The target was 2-dehydro-3-deoxy-D-gluconate 5-dehydrogenase from the Terrabacteria group, possibly a single domain of it.

Target sequence: MFTKNFALEMAPYGILANAIAPGGIITAGTSNLSADGAADEQMKAMLEKFARQIPLGRMGNLDDIGKVAVFLASQAADYMTGSLVVVDGGRLLA

Starting nanobody (VHH), numbered sequentially along the chain: DVQLVESGGGLVQPGGSLRLSCAASESIIRNHLVAWYRQGPGEQRELVAVILINGGTPYADSVKGRFTISRDNAKNMVYLLMSNLRPEDTAVYYCNRGSRSPWGQGTQVTVSS

Folding the sequences together gives this model.
């Protein structure tokens, strides 16, 4: 794993290295609320069916990932290096 | 604003295959979902397949197992591989990013013996 090797090399210099593995993410620009009402309903229904496979019961968004990135850059993560943080609402467990 | 251009339609016999292409003018496809819709004569537009940013690919029940959506981020292309085509698949096919995107001209697929 590149992240683990890089984290090990940088640790003597006090440099932390972590990675995020996102899953089940939909962007804010794809809220499925287009001007075409029928397409909006079909997209919503299809994504709701797909989201039922996600244990948290919803699609993720960029904010869900961004919050984790902010955490990894913060002092709260000062003893974390070489980690892969999965942010997928539990999708891989299902 | 990004333009999405559909191509690859044509006349095929039942049981045949076609691959449709959705080209973007810019490298924005990797940051958005892309969807294929179709509209048959006198029918409402039907959502058939979606490809999500992280690669999830939901399908309508009417096409599941026969259609495959894929993305090539390096080429800014999304594809719809249609297999085992039926006359009921005859429609104009459109690709779209969902909300706020205008519809393109589409590409005609005709399945006829």
């Amino acid at each position: 794993m590149f992240t683990k090797n890089f984290a090990l090399e940088m640790a003597p210099y006090g440099i932390l290295a972590n990675a995020i593995a996102p899953g089940g993410i939909i962007t804010a620009g794809t809220s499925n609320l287009s001007a075409d009402g029928a397409a909006d309903e079909q997209m919503k229904a299809m994504l709701e069916k797909f989201a039922r496979q996600i244990p948290l019961g919803r699609m993720g968004n960029l904010d869900d990932i961004g919050k984790v990135a902010v955490f990894l850059a913060s002092q709260a993560a000062d003893y974390m290096t070489g980690s892969l943080v999965v942010v997928d609402g539990g999708r891989l467990l299902a | 604003d990004v333009q999405l251009v559909e191509s690859g339609g044509g006349l095929v016999q039942p049981g045949g295959s076609l691959r449709l292409s959705c080209a973007a003018s810019e490298s924005i496809i990797r940051n958005h979902l892309v969807a294929w819709y179709r509209q048959g004569p006198g029918e409402q537009r039907e959502l058939v397949a979606v490809i999500l940013i992280n690669g999830g690919t939901p399908y309508a029940d009417s096409v599941k197992g026969r259609f495959t959506i894929s993305r090539d981020n390096a080429k800014n292309m999304v594809y719809l591989l249609m297999s085992n085509l039926r006359p009921e698949d005859t429609a104009v096919y459109y690709c779209n990013r969902g909300s706020r995107s205008p519809w393109g001209q589409g590409t005609q697929v005709t399945v006829s013996s």

All structures and binding effects described here were predicted by computer rather than measured.

The first design changed the nanobody's CDR2, with L to R at position 52 and P to V at position 58, and was a poorer predicted binder. In the starting design, L52 lay against target F50, and P58 against target M46 and F50. The variant could not be placed reliably on the target. A charged arginine may have suited this nonpolar patch badly, but the two effects could not be separated.

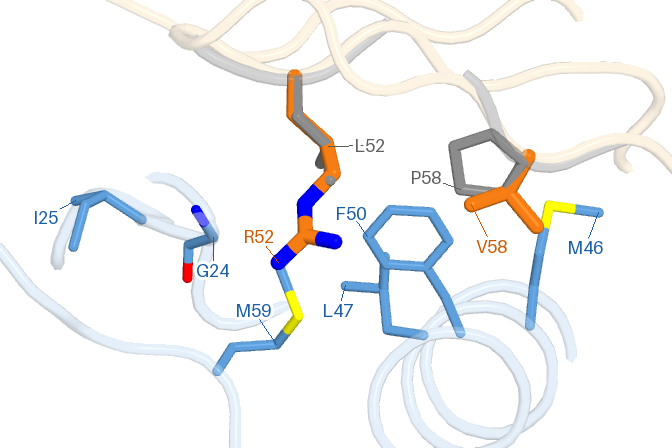
L to R at position 52 and P to V at position 58, laid onto the earlier pose near target M46 and F50, with old side chains gray, new ones orange and target residues blue. Throughout, dashed lines are the polar contacts of just the one model drawn; the description keeps to bonds found in a majority of the models.

Substituting N to F at position 54, also in CDR2, was predicted to improve binding. The asparagine had rested against target G23 and G24, whereas the phenylalanine met target P22 and I25, and binder L52 gained contact with target M59. The ring probably buried more nonpolar surface than the small amide could. This design became the current lead.

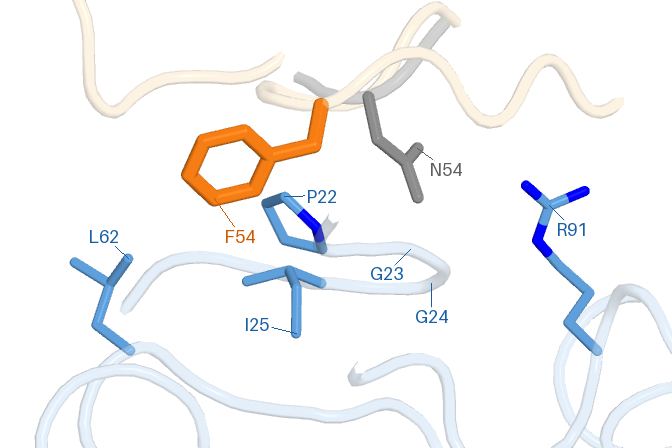
N to F at position 54, with target P22, G23, G24 and I25.

V to L at position 50 in CDR2 left predicted binding about the same. Leucine kept valine's contacts with target M43 and M46 and also reached target L47. This helical face seemed to accept either aliphatic side chain, and valine was retained.

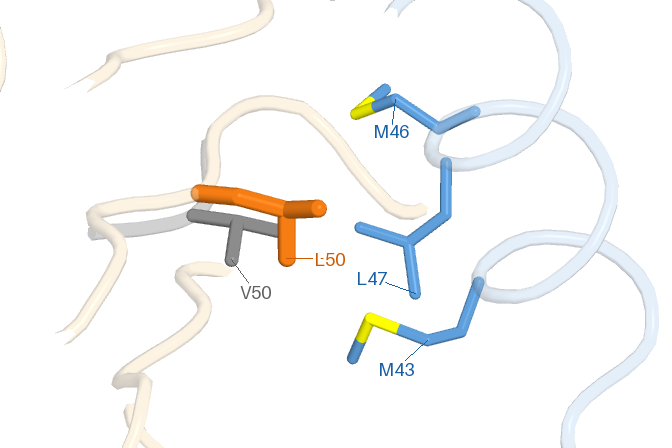
V to L at position 50, with target M43, M46 and L47.

Combining N to G at position 31 in CDR1 with G to D at position 56 in CDR2 gave a better predicted binder. Position 31 only grazed target T27 either way. Glycine 56 had hardly reached target F50, but aspartate lay against it and hydrogen-bonded to the backbone of target G24. Binder L52 traded target F50 and M59 for I26, and binder F54 added target L62. The new hydrogen bond was a plausible contributor, though neither substitution was tested alone. Both entered the current lead.

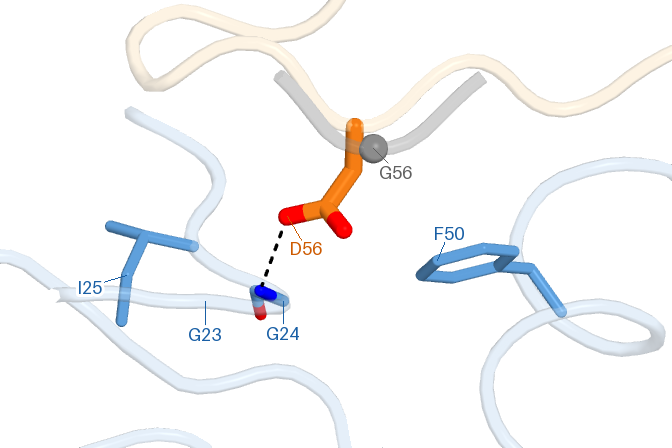
G to D at position 56, with target G23, G24, I25 and F50.

For G to W at position 98 in CDR3, the predicted effect was neutral. Glycine had only brushed target G29 and T30. Tryptophan hydrogen-bonded to target D40 and lay along target M43, K44 and L47. The added contacts did not explain the lack of gain, and the current lead stayed.

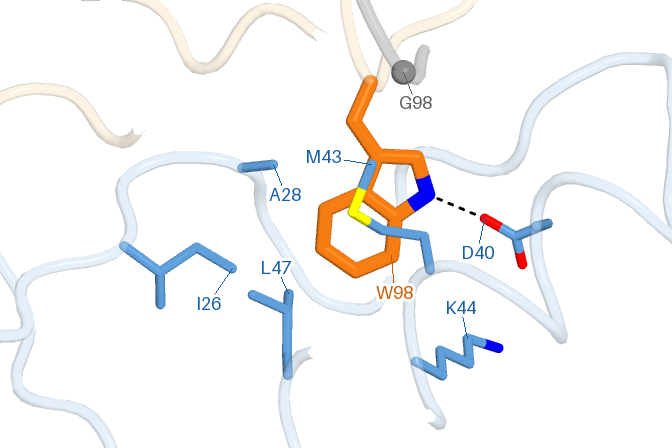
G to W at position 98, with target D40, M43, K44 and L47.

The next design carried F to W at position 54, D to A at position 56, Y to P at position 59 and R to L at position 100, and was predicted to impair binding greatly. W54 kept the phenylalanine's partners and added target I65, but A56 lost the hydrogen bond to target G24 and most contact with target F50. Position 59 stayed marginal, while L100 in CDR3 met target G29. Losing the aspartate may have mattered, as may a proline constraining the backbone beside it.

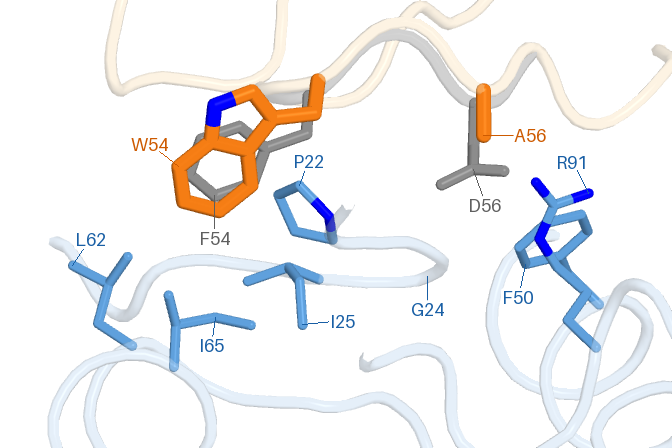
F to W at position 54 and D to A at position 56, with target P22, G24, I25, F50, L62 and I65.

In CDR3, S to A at position 99 with S to T at position 101 made no appreciable difference to predicted binding. Where S99 had only skimmed the target, A99 hydrogen-bonded backbone to backbone with target N32 and L33. T101 came just within reach of target A35, and binder L52 lost target I26. These shifts may have offset each other, and the pair was not adopted.

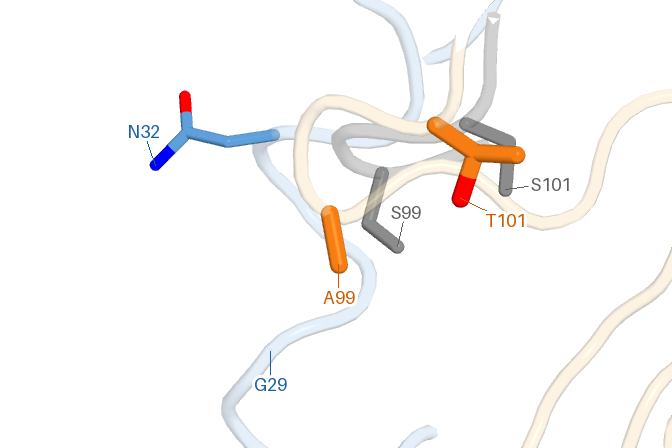
S to A at position 99 and S to T at position 101, with target G29 and N32.

The predicted effect was negative for G to V at position 31, L to M at position 52, P to F at position 58 and S to E at position 99 together. V31 lost its faint contact with target T27, M52 exchanged target I26 for F50 and M59, F58 kept the proline's partners, and E99 met target G29. Binder H32 gained a hydrogen bond to target T27, and binder R100 a salt bridge with target D36. The contacts offered no clear reason for the decline.

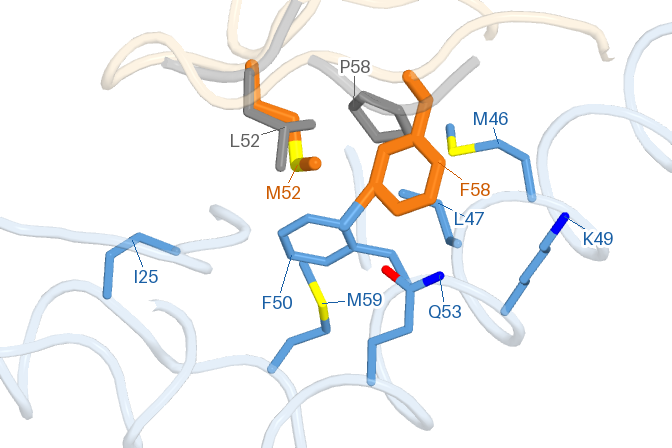
L to M at position 52 and P to F at position 58, with target M46, F50 and M59.

A much poorer predicted binder came from G to N at position 31, I to R at position 53, F to N at position 54 and D to G at position 56. No dependable binding mode emerged. Three substitutions simply undid the earlier gains, making this the starting sequence plus R53. Since the starting design did have a defined pose, the long, charged arginine probably fitted badly where I53 had rested against target T27.

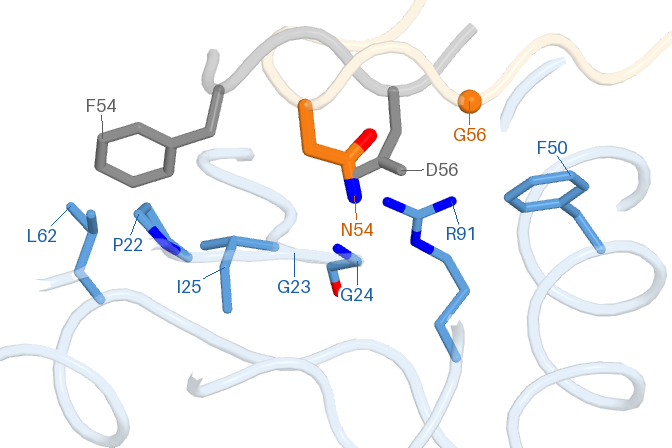
F to N at position 54 and D to G at position 56, with target P22, G24, I25, F50 and L62.

P to I at position 58, G to W at position 98, S to A at position 99 and S to T at position 101 were together predicted to improve binding. I58 covered target M46 and F50, as proline had. W98 hydrogen-bonded to target D40 and lay against target M43 and L47. A99 made a backbone hydrogen bond with target D36 and touched target A39, while T101 also met D36. Binder L52 gained target G24, and binder L33 lost target T30. The CDR3 substitutions had been neutral in separate designs, so they may have needed each other or I58. All four passed into the current lead.

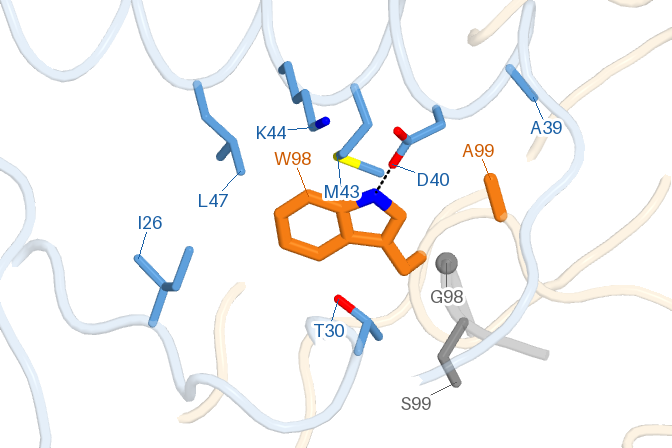
G to W at position 98 and S to A at position 99, with target A39, D40, M43 and L47.

Reverting I to P at position 58 alone had a negative predicted effect. Both residues contacted target M46 and F50, but with proline, binder L52 lost its contact with target G24. This showed that isoleucine contributed in the current lead, perhaps by fitting the patch more closely or letting CDR2 settle differently.

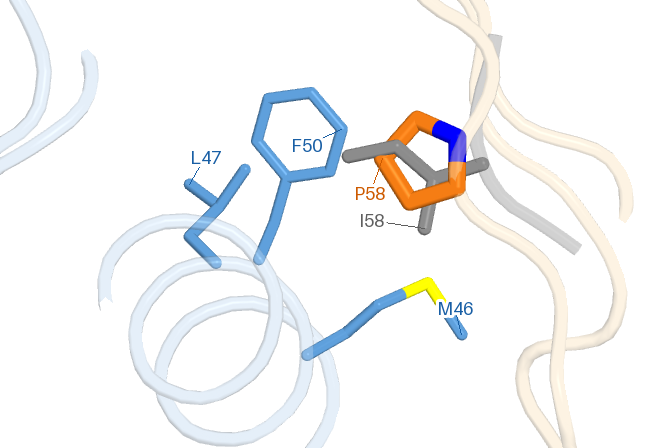
I to P at position 58, with target M46, L47 and F50.

With L to I at position 33, I to P at position 58, W to G at position 98 and A to S at position 99, the nanobody was a poorer predicted binder. I33 in CDR1 kept target M43 and added target T30 and L33. G98 gave up the tryptophan's contacts, and the backbone hydrogen bond at position 99 moved from target D36 to N32. Binder L52 again lost target G24. Proline 58 had already been unfavorable alone, so the role of the other substitutions remained uncertain.

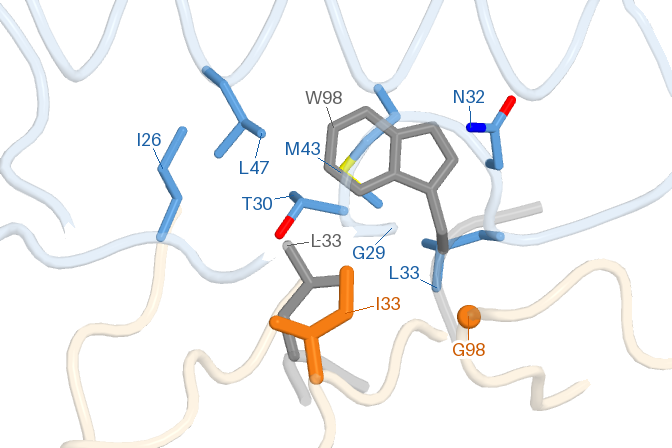
W to G at position 98 and L to I at position 33, with target T30, L33, M43 and L47.

L to T at position 52 plus F to I at position 54 was predicted to impair binding severely. T52 left target G24 and only grazed target I25. I54 kept target P22 and I25 and added G23, but no longer reached L62, and binder I53 lost target I25. Two smaller, beta-branched side chains probably filled the space along this target loop less well.

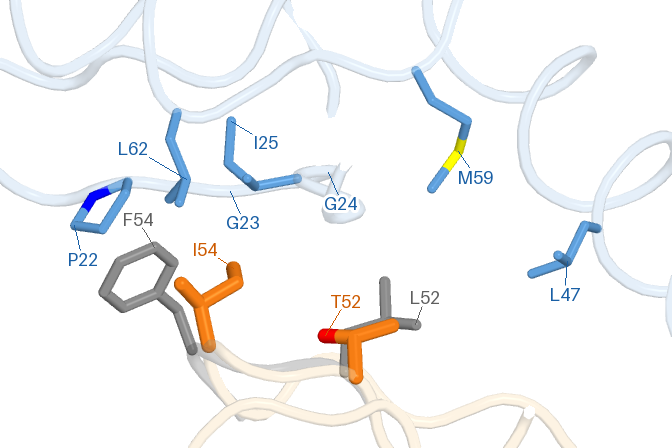
F to I at position 54 and L to T at position 52, with target P22, G24, I25 and L62.

Restoring four starting residues, through G to N at position 31, F to N at position 54, W to G at position 98 and A to S at position 99, had a negative predicted effect. Position 31 lost its backbone hydrogen bond to target T27. N54 hydrogen-bonded to the backbone of target P22, G24 and I25 but lost L62. Positions 98 and 99 shifted from target D36, D40 and the neighboring helix toward target L33. The new polar bonds apparently did not make up for the combined losses.

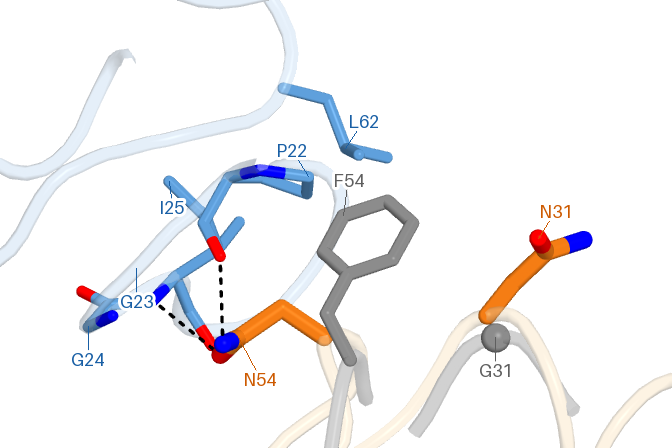
F to N at position 54 and G to N at position 31, with target P22, G24, I25 and L62.

Another design paired L to I at position 33 and D to I at position 56 with W to G at position 98 and T to S at position 101, and was a poorer predicted binder. In the current lead, D56 formed a salt bridge with target R91 as well as its hydrogen bond to target G24. Isoleucine could make neither, although it touched target G23, G24 and F50. I33 swapped target M43 for T30, G98 lost the tryptophan's contacts, and S101 let go of target D36. Any of these losses could have contributed.

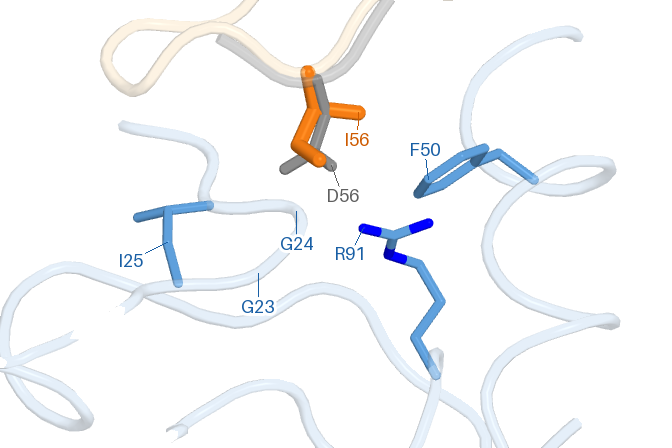
D to I at position 56, with target G23, G24, F50 and R91.

L to E at position 33, I to N at position 53, I to N at position 58 and R to I at position 100 were jointly predicted to impair binding. E33 left target M43 and hydrogen-bonded to target T27 and T30. N58 stayed on target M46 and F50 and hydrogen-bonded to target Q53. However, N53 lost the isoleucine's contacts with target I25, T27 and L62, I100 lost target L33, and binder framework residues Y37 and W103 lost target A39 and D36, respectively. The hydrogen bonds may have been poor compensation for the lost packing.

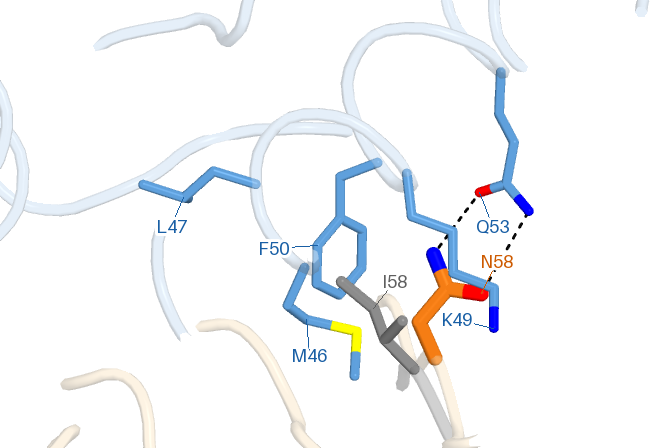
I to N at position 58, with target M46, K49, F50 and Q53.

Introducing F to Y at position 54 and D to Y at position 56 yielded a poorer predicted binder. Y54 kept target P22 and I25 but lost L62. Y56 lay against target G23 and R91, without the aspartate's salt bridge, hydrogen bond or contact with target F50. A hydroxyl may have been unwelcome at the first site and a bulky, neutral ring at the second.

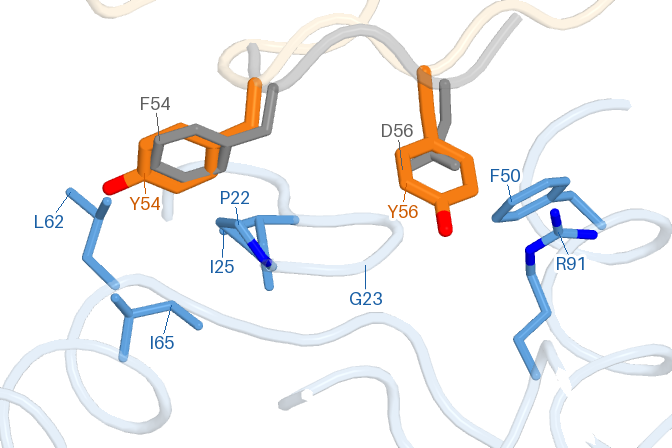
D to Y at position 56 and F to Y at position 54, with target P22, G23, I25, L62 and R91.

Predicted binding was essentially unchanged by W to R at position 98 with T to R at position 101. R98 replaced the hydrogen bond to target D40 with a salt bridge, kept target M43, and traded target L47 for T30. R101 stayed against target D36 and added a backbone hydrogen bond with target S34. This acidic stretch seemed to tolerate arginine without rewarding it, and the current lead was kept.

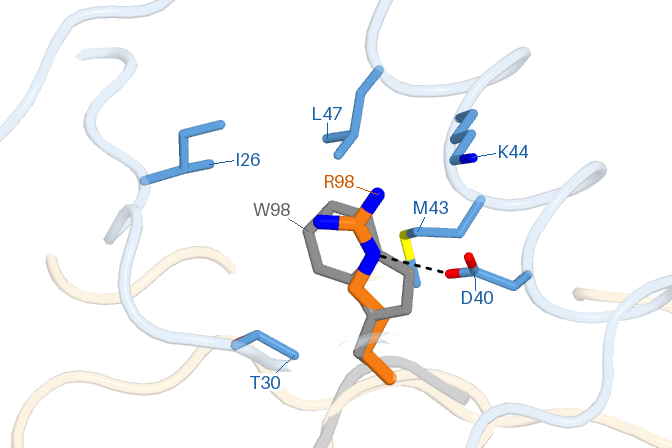
W to R at position 98, with target T30, D40, M43 and L47.

The best design overall carried G31, F54, D56, I58, W98, A99 and T101. It was a far better predicted binder than the starting nanobody, with a moderately confident modelled interface.

Final sequence: DVQLVESGGGLVQPGGSLRLSCAASESIIRGHLVAWYRQGPGEQRELVAVILIFGDTIYADSVKGRFTISRDNAKNMVYLLMSNLRPEDTAVYYCNRWARTPWGQGTQVTVSS

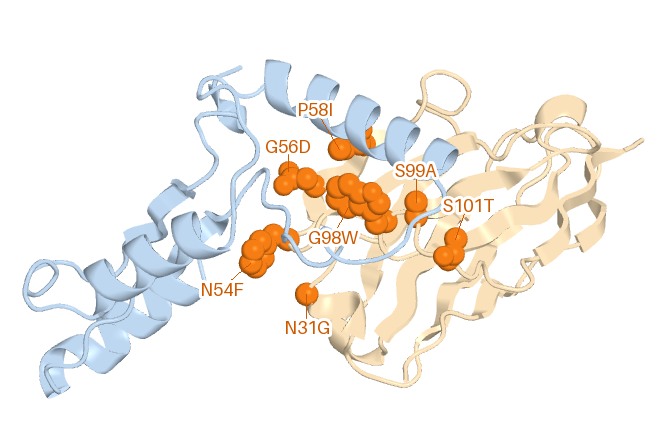
The final complex, with the target pale blue, the binder pale orange and side chains that differ from the start as orange spheres.

The predictions favored a largely hydrophobic CDR2 with a well-placed acid. Binder L52, I53 and F54 covered the target's P22 to T27 stretch and L62, aspartate 56 paired with target R91 and the G24 backbone, and isoleucine 58 covered target M46 and F50. Only F54 and I58 were supported by single substitutions. Position 50 accepted valine or leucine against target M43, while framework Y37, R45, L47 and W103, never varied, engaged the target between D36 and M46.

In CDR3, the predictions were compatible with a large hydrogen-bond donor at position 98, facing target D40 and M43, alongside A99 and T101 near target D36. Glycine at position 31 was favored only in combination. The predictions argued against arginine at position 53 and possibly 52, shrinking positions 52 and 54 together, and returning to proline at position 58. Every design that removed D56 was also a poorer predicted binder, though each carried other substitutions. Extra contacts or hydrogen bonds were not enough by themselves to improve predicted binding.